Redesigning a nanobody against a bacterial DUF433 protein

The surface covered by this nanobody lay on a bacterial DUF433 domain-containing protein. It was a stretch of helices and loops where acidic side chains sat among hydrophobic ones. All structures and outcomes here were computed rather than measured, so every statement about binding is a prediction.

The target sequence: MPIMATATLDWSDCPLVEVIPGKVSGAPLLKNTRLPVEAITGNYDAFREEGLSPDEAIAETLDCYPEAGLDAIKAILSYRAAHQFQAQL

The starting nanobody: DVQLVESGGGLVQAGGSLGLSCAASGTITNIRLMGWYRQAPGKQREMVATSYSTGLTKYADSAKGRFTISRDNAKNTVYLQMNSLKPEDTAVYYCNYGVIDSDGRFHKYWGQGTQVTVSS

Structure prediction before any mutation:
Amino acid sequence: MPIMATATLDWSDCPLVEVIPGKVSGAPLLKNTRLPVEAITGNYDAFREEGLSPDEAIAETLDCYPEAGLDAIKAILSYRAAHQFQAQL
Amino acid sequence: DVQLVESGGGLVQAGGSLGLSCAASGTITNIRLMGWYRQAPGKQREMVATSYSTGLTKYADSAKGRFTISRDNAKNTVYLQMNSLKPEDTAVYYCNYGVIDSDGRFHKYWGQGTQVTVSS
Repeated sequence: MPIMATATLDWSDCPLVEVIPGKVSGAPLLKNTRLPVEAITGNYDAFREEGLSPDEAIAETLDCYPEAGLDAIKAILSYRAAHQFQAQL
Repeated sequence: DVQLVESGGGLVQAGGSLGLSCAASGTITNIRLMGWYRQAPGKQREMVATSYSTGLTKYADSAKGRFTISRDNAKNTVYLQMNSLKPEDTAVYYCNYGVIDSDGRFHKYWGQGTQVTVSS
């Protein structure tokens, strides 16, 4: 088993993400929406686990949440990738 | 409760064809994929074909060129046309639907399976 680093992802520095107490239980949300960032990343990951390429998984995620828009989905995923990578040793 | 029901399985000679279908009983919404998996005795369940809501389709290498997945979104029904069948295609075939629930979480439903037996 490879050694798995514990990742802590802080969305507070992401310009597209807001945390508002009392809104969706304080979950990190795509700004000006009620869409949890975890819905975007979680569905993307589920499609990747189905064997889809990154671009295919993005297209399916956009189909699930067209209100997010392609650019926002890509930015959320890029932010996570950069910060998950930085959190790993 | 949502229940997936496969039909169309049976016994067929090598080189023959079968069409499978799968429909949901009950209300199911927000379906993002409909697919077919199979499991032969002593083997792990493997993907055969999957249709995504964007229109993307994926096939296992063993199915490409012989099997065709299609769907009727109005009936929440998925089909698998299997041509040029080989004894190696003998398996229980399961349909599955992937949905996004009200919490935004991805959830899979599985059918009970239908037996396909291809005789030499």

Residues are numbered sequentially along each chain, without an antibody numbering scheme. Every replacement was in the nanobody, and each variant was built on the working design, the best one so far.

The first variant was Y52->K in CDR2, where tyrosine rested against the target's F47, L52 and E60. It was expected to weaken the complex greatly, and no reliable bound arrangement emerged. Lysine might suit a glutamate, but it was probably a poor substitute for a ring beside hydrophobic residues.

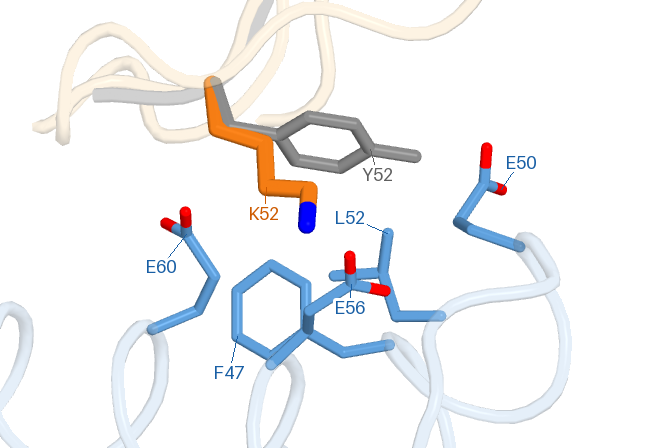
Y52->K laid onto the earlier pose near target F47, L52 and E60, with the old side chain gray, the new one orange and the target's residues blue. In every panel, a dashed line is a polar contact in that particular model; the text goes by what most predictions agree on, which may be fewer bonds.

Next came S53->K with R105->D. The serine hydrogen-bonded to the target's D63, while the CDR3 arginine had no steady partner. Predicted binding was enhanced, and this became the working design. K53 only grazed target E60 and D63, and D105 made no steady contact. Nanobody R32 lost its hydrogen bond to the D63 backbone, and Y52 lost touch with target F47, so the contacts did not explain the gain.

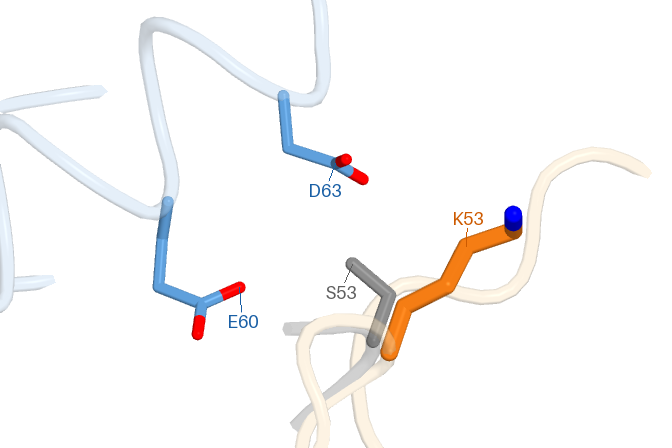
S53->K beside target E60 and D63.

R32->W was paired with F106->L. In CDR1, R32 lay against the target's F47, D63 and C64 and formed a salt bridge with D63, while F106 in CDR3 touched target A46. The pair strongly disfavored binding in the prediction. No dependable placement was found, possibly because tryptophan could not keep the salt bridge.

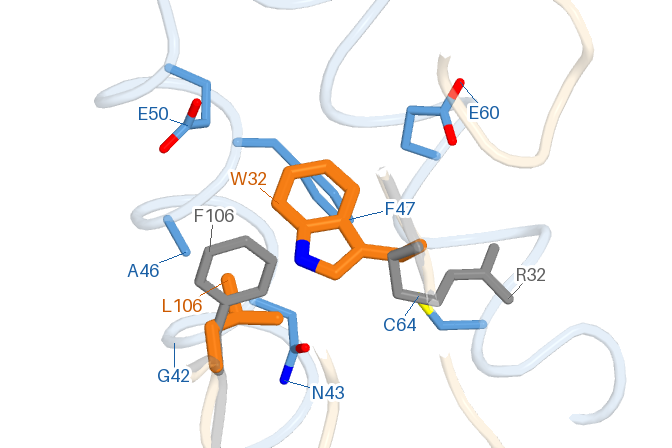
R32->W and F106->L laid onto the earlier pose near target A46, F47 and C64.

R32->A and K58->Y changed the same arginine and a CDR2 lysine that touched the target's L52 and paired with its E56. The variant was predicted to perform far worse than the working design. Its position was uncertain, and the removal of salt bridges at both sites was a plausible cause.

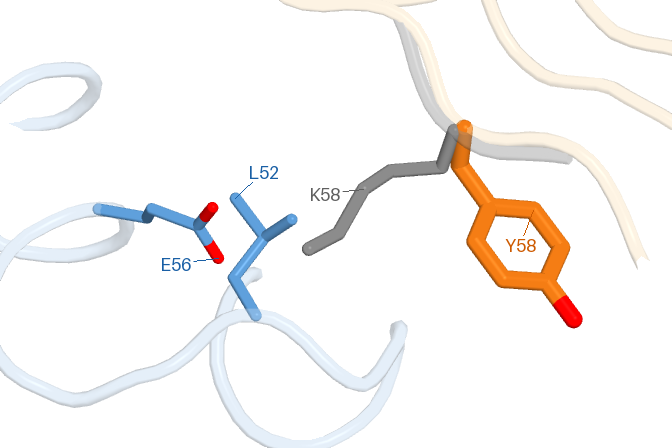
K58->Y laid onto the earlier pose near target L52 and E56.

T54->Y replaced a CDR2 threonine that hydrogen-bonded to the target's E60 and sat against E60 and D63. The computed result was a large regression, without a trustworthy bound structure. A rigid, uncharged ring may have fitted poorly against this acidic helix.

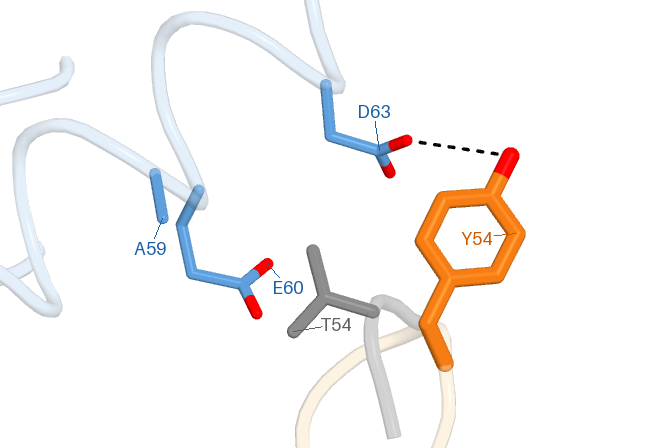
T54->Y beside target A59, E60 and D63.

K58->Q changed only the lysine that met target L52 and E56. It was expected to weaken the complex. Glutamine kept the L52 contact and hydrogen-bonded to the target's E50 backbone, but this apparently did not repay the lost salt bridge.

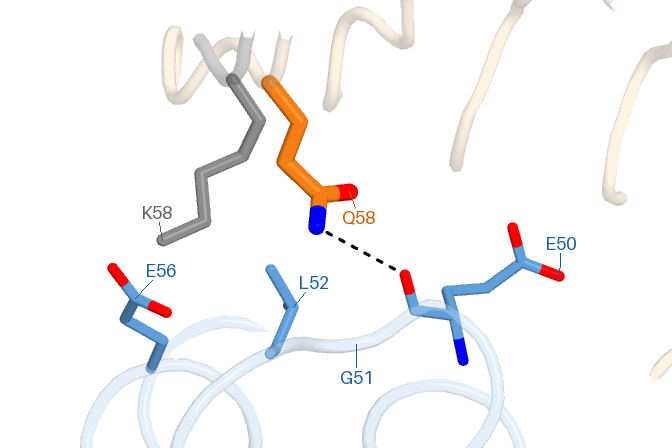
K58->Q beside target E50, G51, L52 and E56.

Y52->R returned to the tyrosine, which now touched target L52 and E60. Predicted binding was sharply diminished, and the nanobody could not be placed with confidence. As with lysine, a flexible charged chain seemed unable to stand in for the ring.

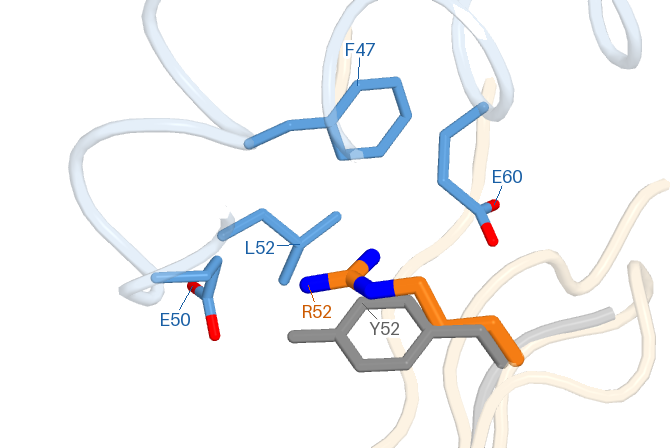
Y52->R beside target F47, E50, L52 and E60.

L56->F came with I100->R. The CDR2 leucine lay on target L52 and E56, and the CDR3 isoleucine on target N43 and C64. Together the replacements strongly disfavored modelled binding, leaving no reliable structure. Either larger side chain might have disturbed the packing.

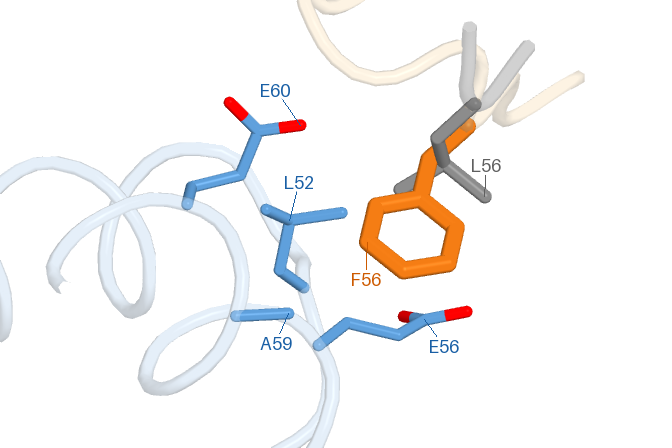
L56->F beside target L52, E56, A59 and E60.

R32->K and K58->N altered the residues that formed salt bridges with target D63 and E56. This variant was predicted to perform far worse than the working design. Yet K32 paired with both E60 and D63 on the target, N58 hydrogen-bonded to its E50 backbone, and nanobody K53 gained a bridge to D63. The E56 bridge was gone, as was the contact between nanobody I100 and target N43, but the contacts hardly explained so large a drop.

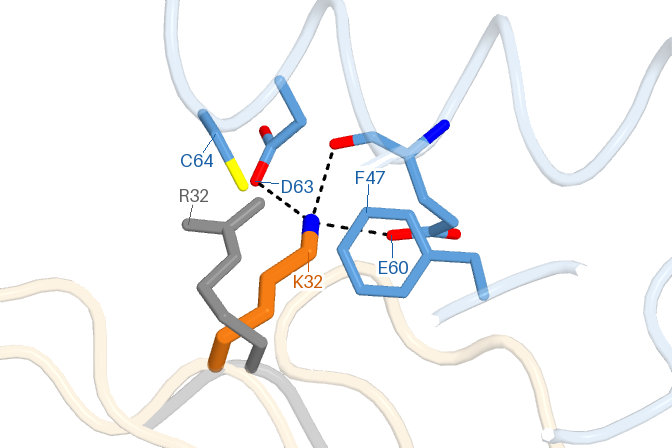
R32->K beside target F47, E60, D63 and C64.

G104->N added a side chain to a CDR3 position whose backbone hydrogen-bonded to target N43. It was a predicted improvement and was carried forward. Asparagine kept that bond, settled against the target's A39 and Y65, and hydrogen-bonded to Y65. It probably helped by reaching surface that glycine left unused.

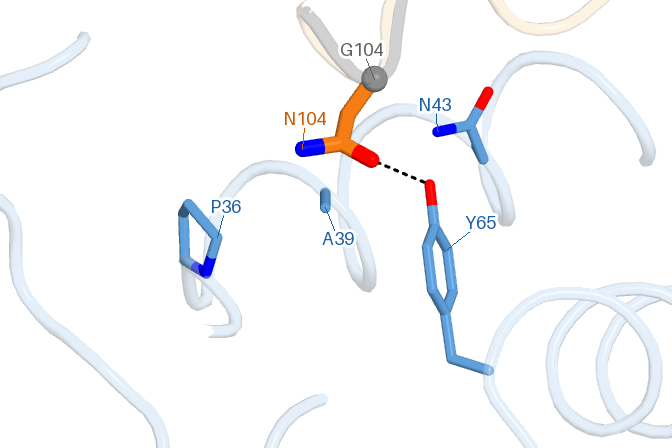
G104->N beside target P36, A39, N43 and Y65.

N104->S then shortened the residue touching target A39, N43 and Y65. It was expected to weaken the complex. Serine retained A39 and the backbone bond to N43 but lost Y65, suggesting that reaching this tyrosine was part of asparagine's advantage.

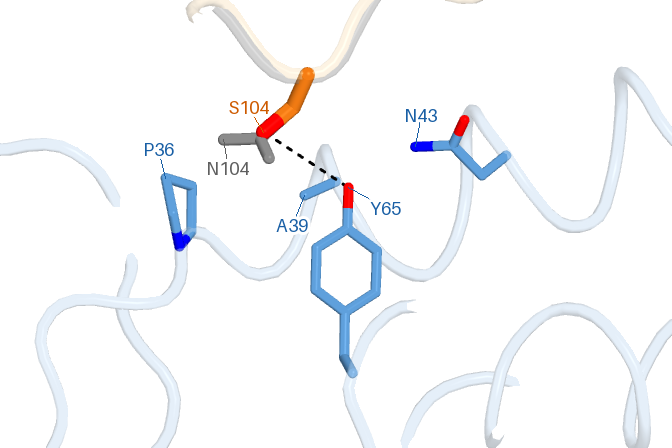
N104->S beside target P36, A39, N43 and Y65.

T54->S, N104->G and F106->L came together. On the target, T54 had touched E60 and D63, N104 had met A39, N43 and Y65, and F106 had lain on A46. Computed binding was greatly diminished. S54 kept only its E60 hydrogen bond, G104 merely brushed the surface, and L106 shifted to target E50. Thinner packing at several sites was the likely cost.

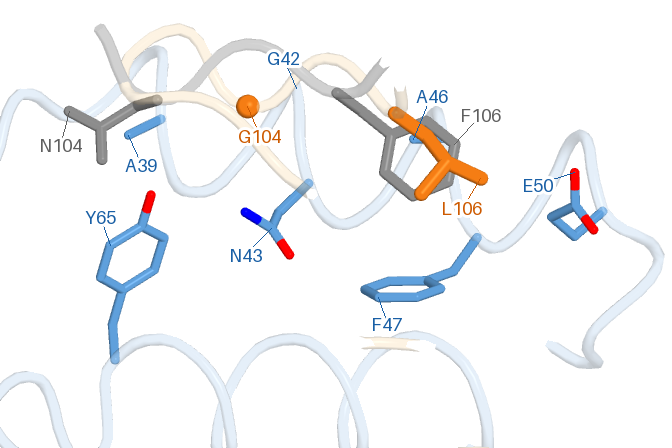
N104->G and F106->L near target A39, N43, A46, E50 and Y65.

Another variant combined R32->Y, L56->W and D105->G. The arginine contacted target F47, D63 and C64, the leucine met L52 and E56, and the aspartate skimmed N43. The set was predicted to disfavor binding heavily and gave no dependable arrangement. Lost positive charge or added bulk could have been responsible.

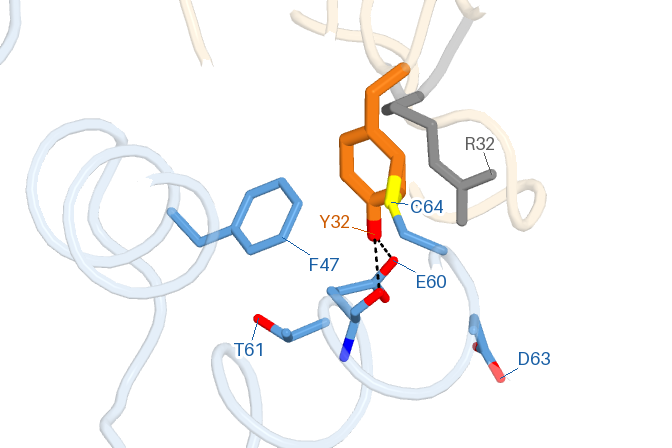
R32->Y near target F47, E60, D63 and C64.

Y52->E and N104->D changed the tyrosine on target L52 and E60 and the asparagine on target A39, N43 and Y65. In the prediction, this variant fared far worse than the working design, with no secure placement. The new negative charges may have been repelled by the acidic surface.

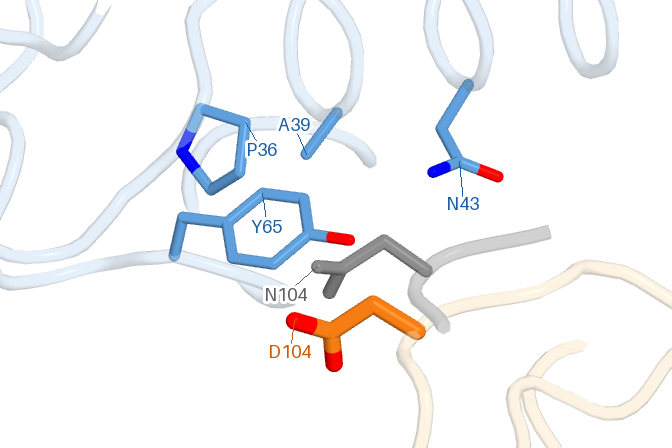
N104->D laid onto the earlier pose near target A39, N43 and Y65.

Y52->F removed just the hydroxyl from the ring touching target L52 and E60. The computed outcome was essentially no change, and the working design kept tyrosine. Phenylalanine held both contacts and added target F47 and E50, while nanobody K108 lost its packing against E50. The ring seemed to matter more than the hydroxyl.

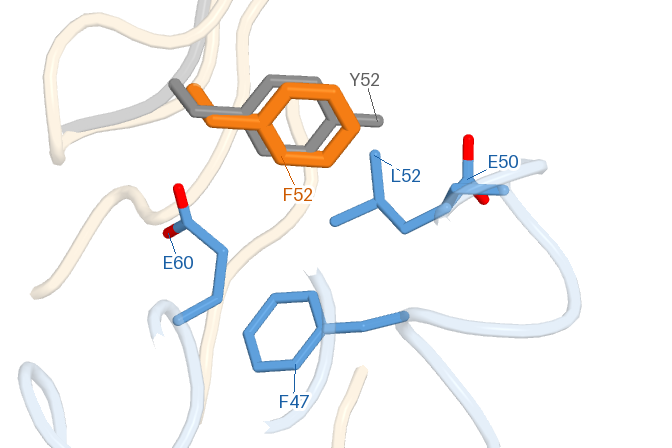
Y52->F beside target F47, E50, L52 and E60.

R32->I and F106->D replaced the arginine paired with target D63 and the ring on target A46. They were expected to weaken the complex severely, and no reliable bound structure was found. Removing a positive charge while adding a negative one probably suited this surface badly.

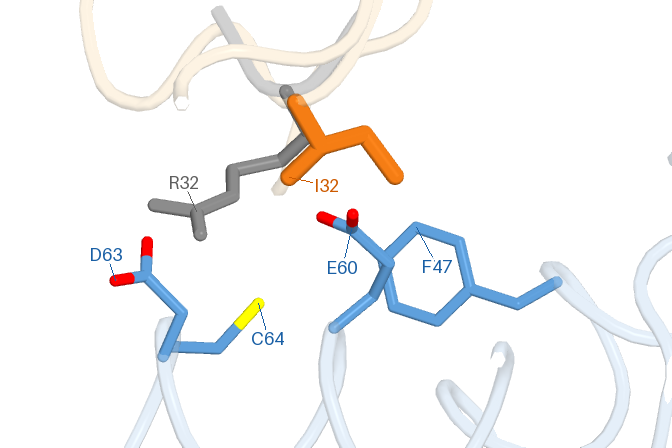
R32->I laid onto the earlier pose near target F47, E60, D63 and C64.

Y52->L, T54->S and N104->G changed the CDR2 residues on target L52, E60 and D63, and the CDR3 residue on target A39, N43 and Y65. Predicted binding fell steeply. Leucine still touched the target's F47, L52 and E60, but serine kept only its E60 hydrogen bond, and glycine made only a backbone hydrogen bond to Y65. Lost packing may have contributed, though leucine's own effect could not be separated.

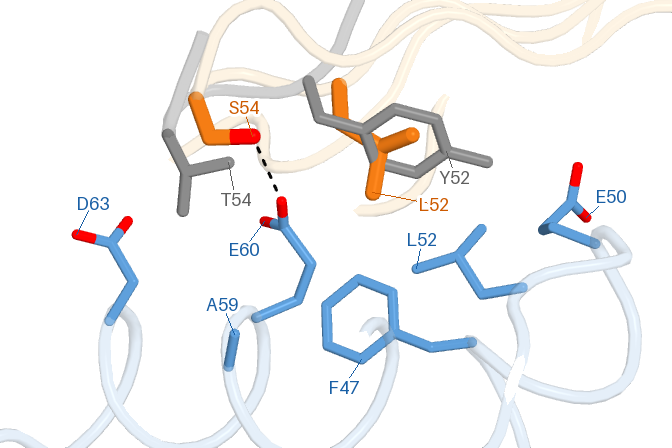
Y52->L and T54->S near target F47, L52, E60 and D63.

K53->A, T54->R and D105->K were made together. K53 had grazed target E60 and D63, T54 had lain against both and hydrogen-bonded to E60, and D105 had skimmed target N43. The combination favored predicted binding and became the working design. R54 lay along the target's A59, E60 and D63, bonding to E60 through its own backbone, while A53 and K105 made only glancing contacts. Nanobody R32 gained a salt bridge to target E60, Y52 a hydrogen bond to the target's E50 backbone, and K58 a contact with target G51. In exchange, Y52 left target E60 and L56 left target L52. Extra positive charge may have suited the acidic site, but no single replacement could take the credit.

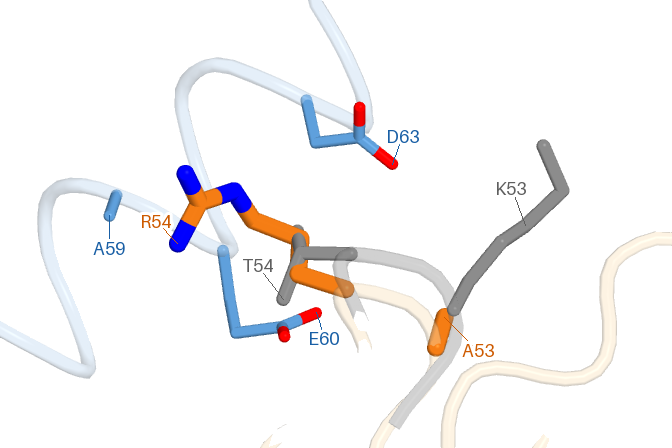
T54->R and K53->A beside target A59, E60 and D63.

That variant was the best overall, predicted to bind far better than the start and modelled with a confident interface. Relative to the starting nanobody, it carried S53->A, T54->R, G104->N and R105->K.

The final sequence: DVQLVESGGGLVQAGGSLGLSCAASGTITNIRLMGWYRQAPGKQREMVATSYARGLTKYADSAKGRFTISRDNAKNTVYLQMNSLKPEDTAVYYCNYGVIDSDNKFHKYWGQGTQVTVSS

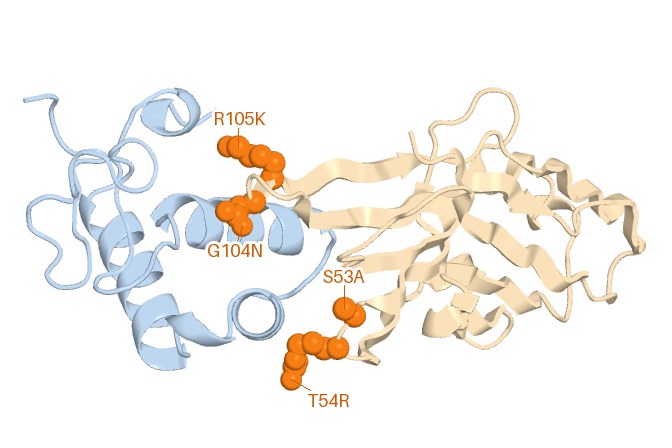
The final complex, with the target pale blue, the nanobody pale orange and the side chains that differ from the start as orange spheres.

The predictions favored a binder that met the target's acids with positive charges: R32 against E60 and D63, K58 against E56, and the untested K108 against E50. Only the lysine at 58 was tested alone, although every combination that replaced R32 fared far worse, even with lysine there. They also favored an aromatic ring at nanobody position 52 beside the target's L52, and asparagine at 104, long enough to reach target Y65 while its backbone held N43.

Nanobody position 54 accommodated threonine or, alongside other changes, arginine against target E60 and D63, but not tyrosine. The nanobody's hydrophobic L56, I100 and F106 supplied packing, though they were only changed in combinations, while positions 53 and 105 seemed more permissive. The predictions argued against charged residues at 52, glutamine in place of lysine at 58, and shorter side chains at 104. Less directly, they warned against new acids at close contacts and against trimming several packing residues at once.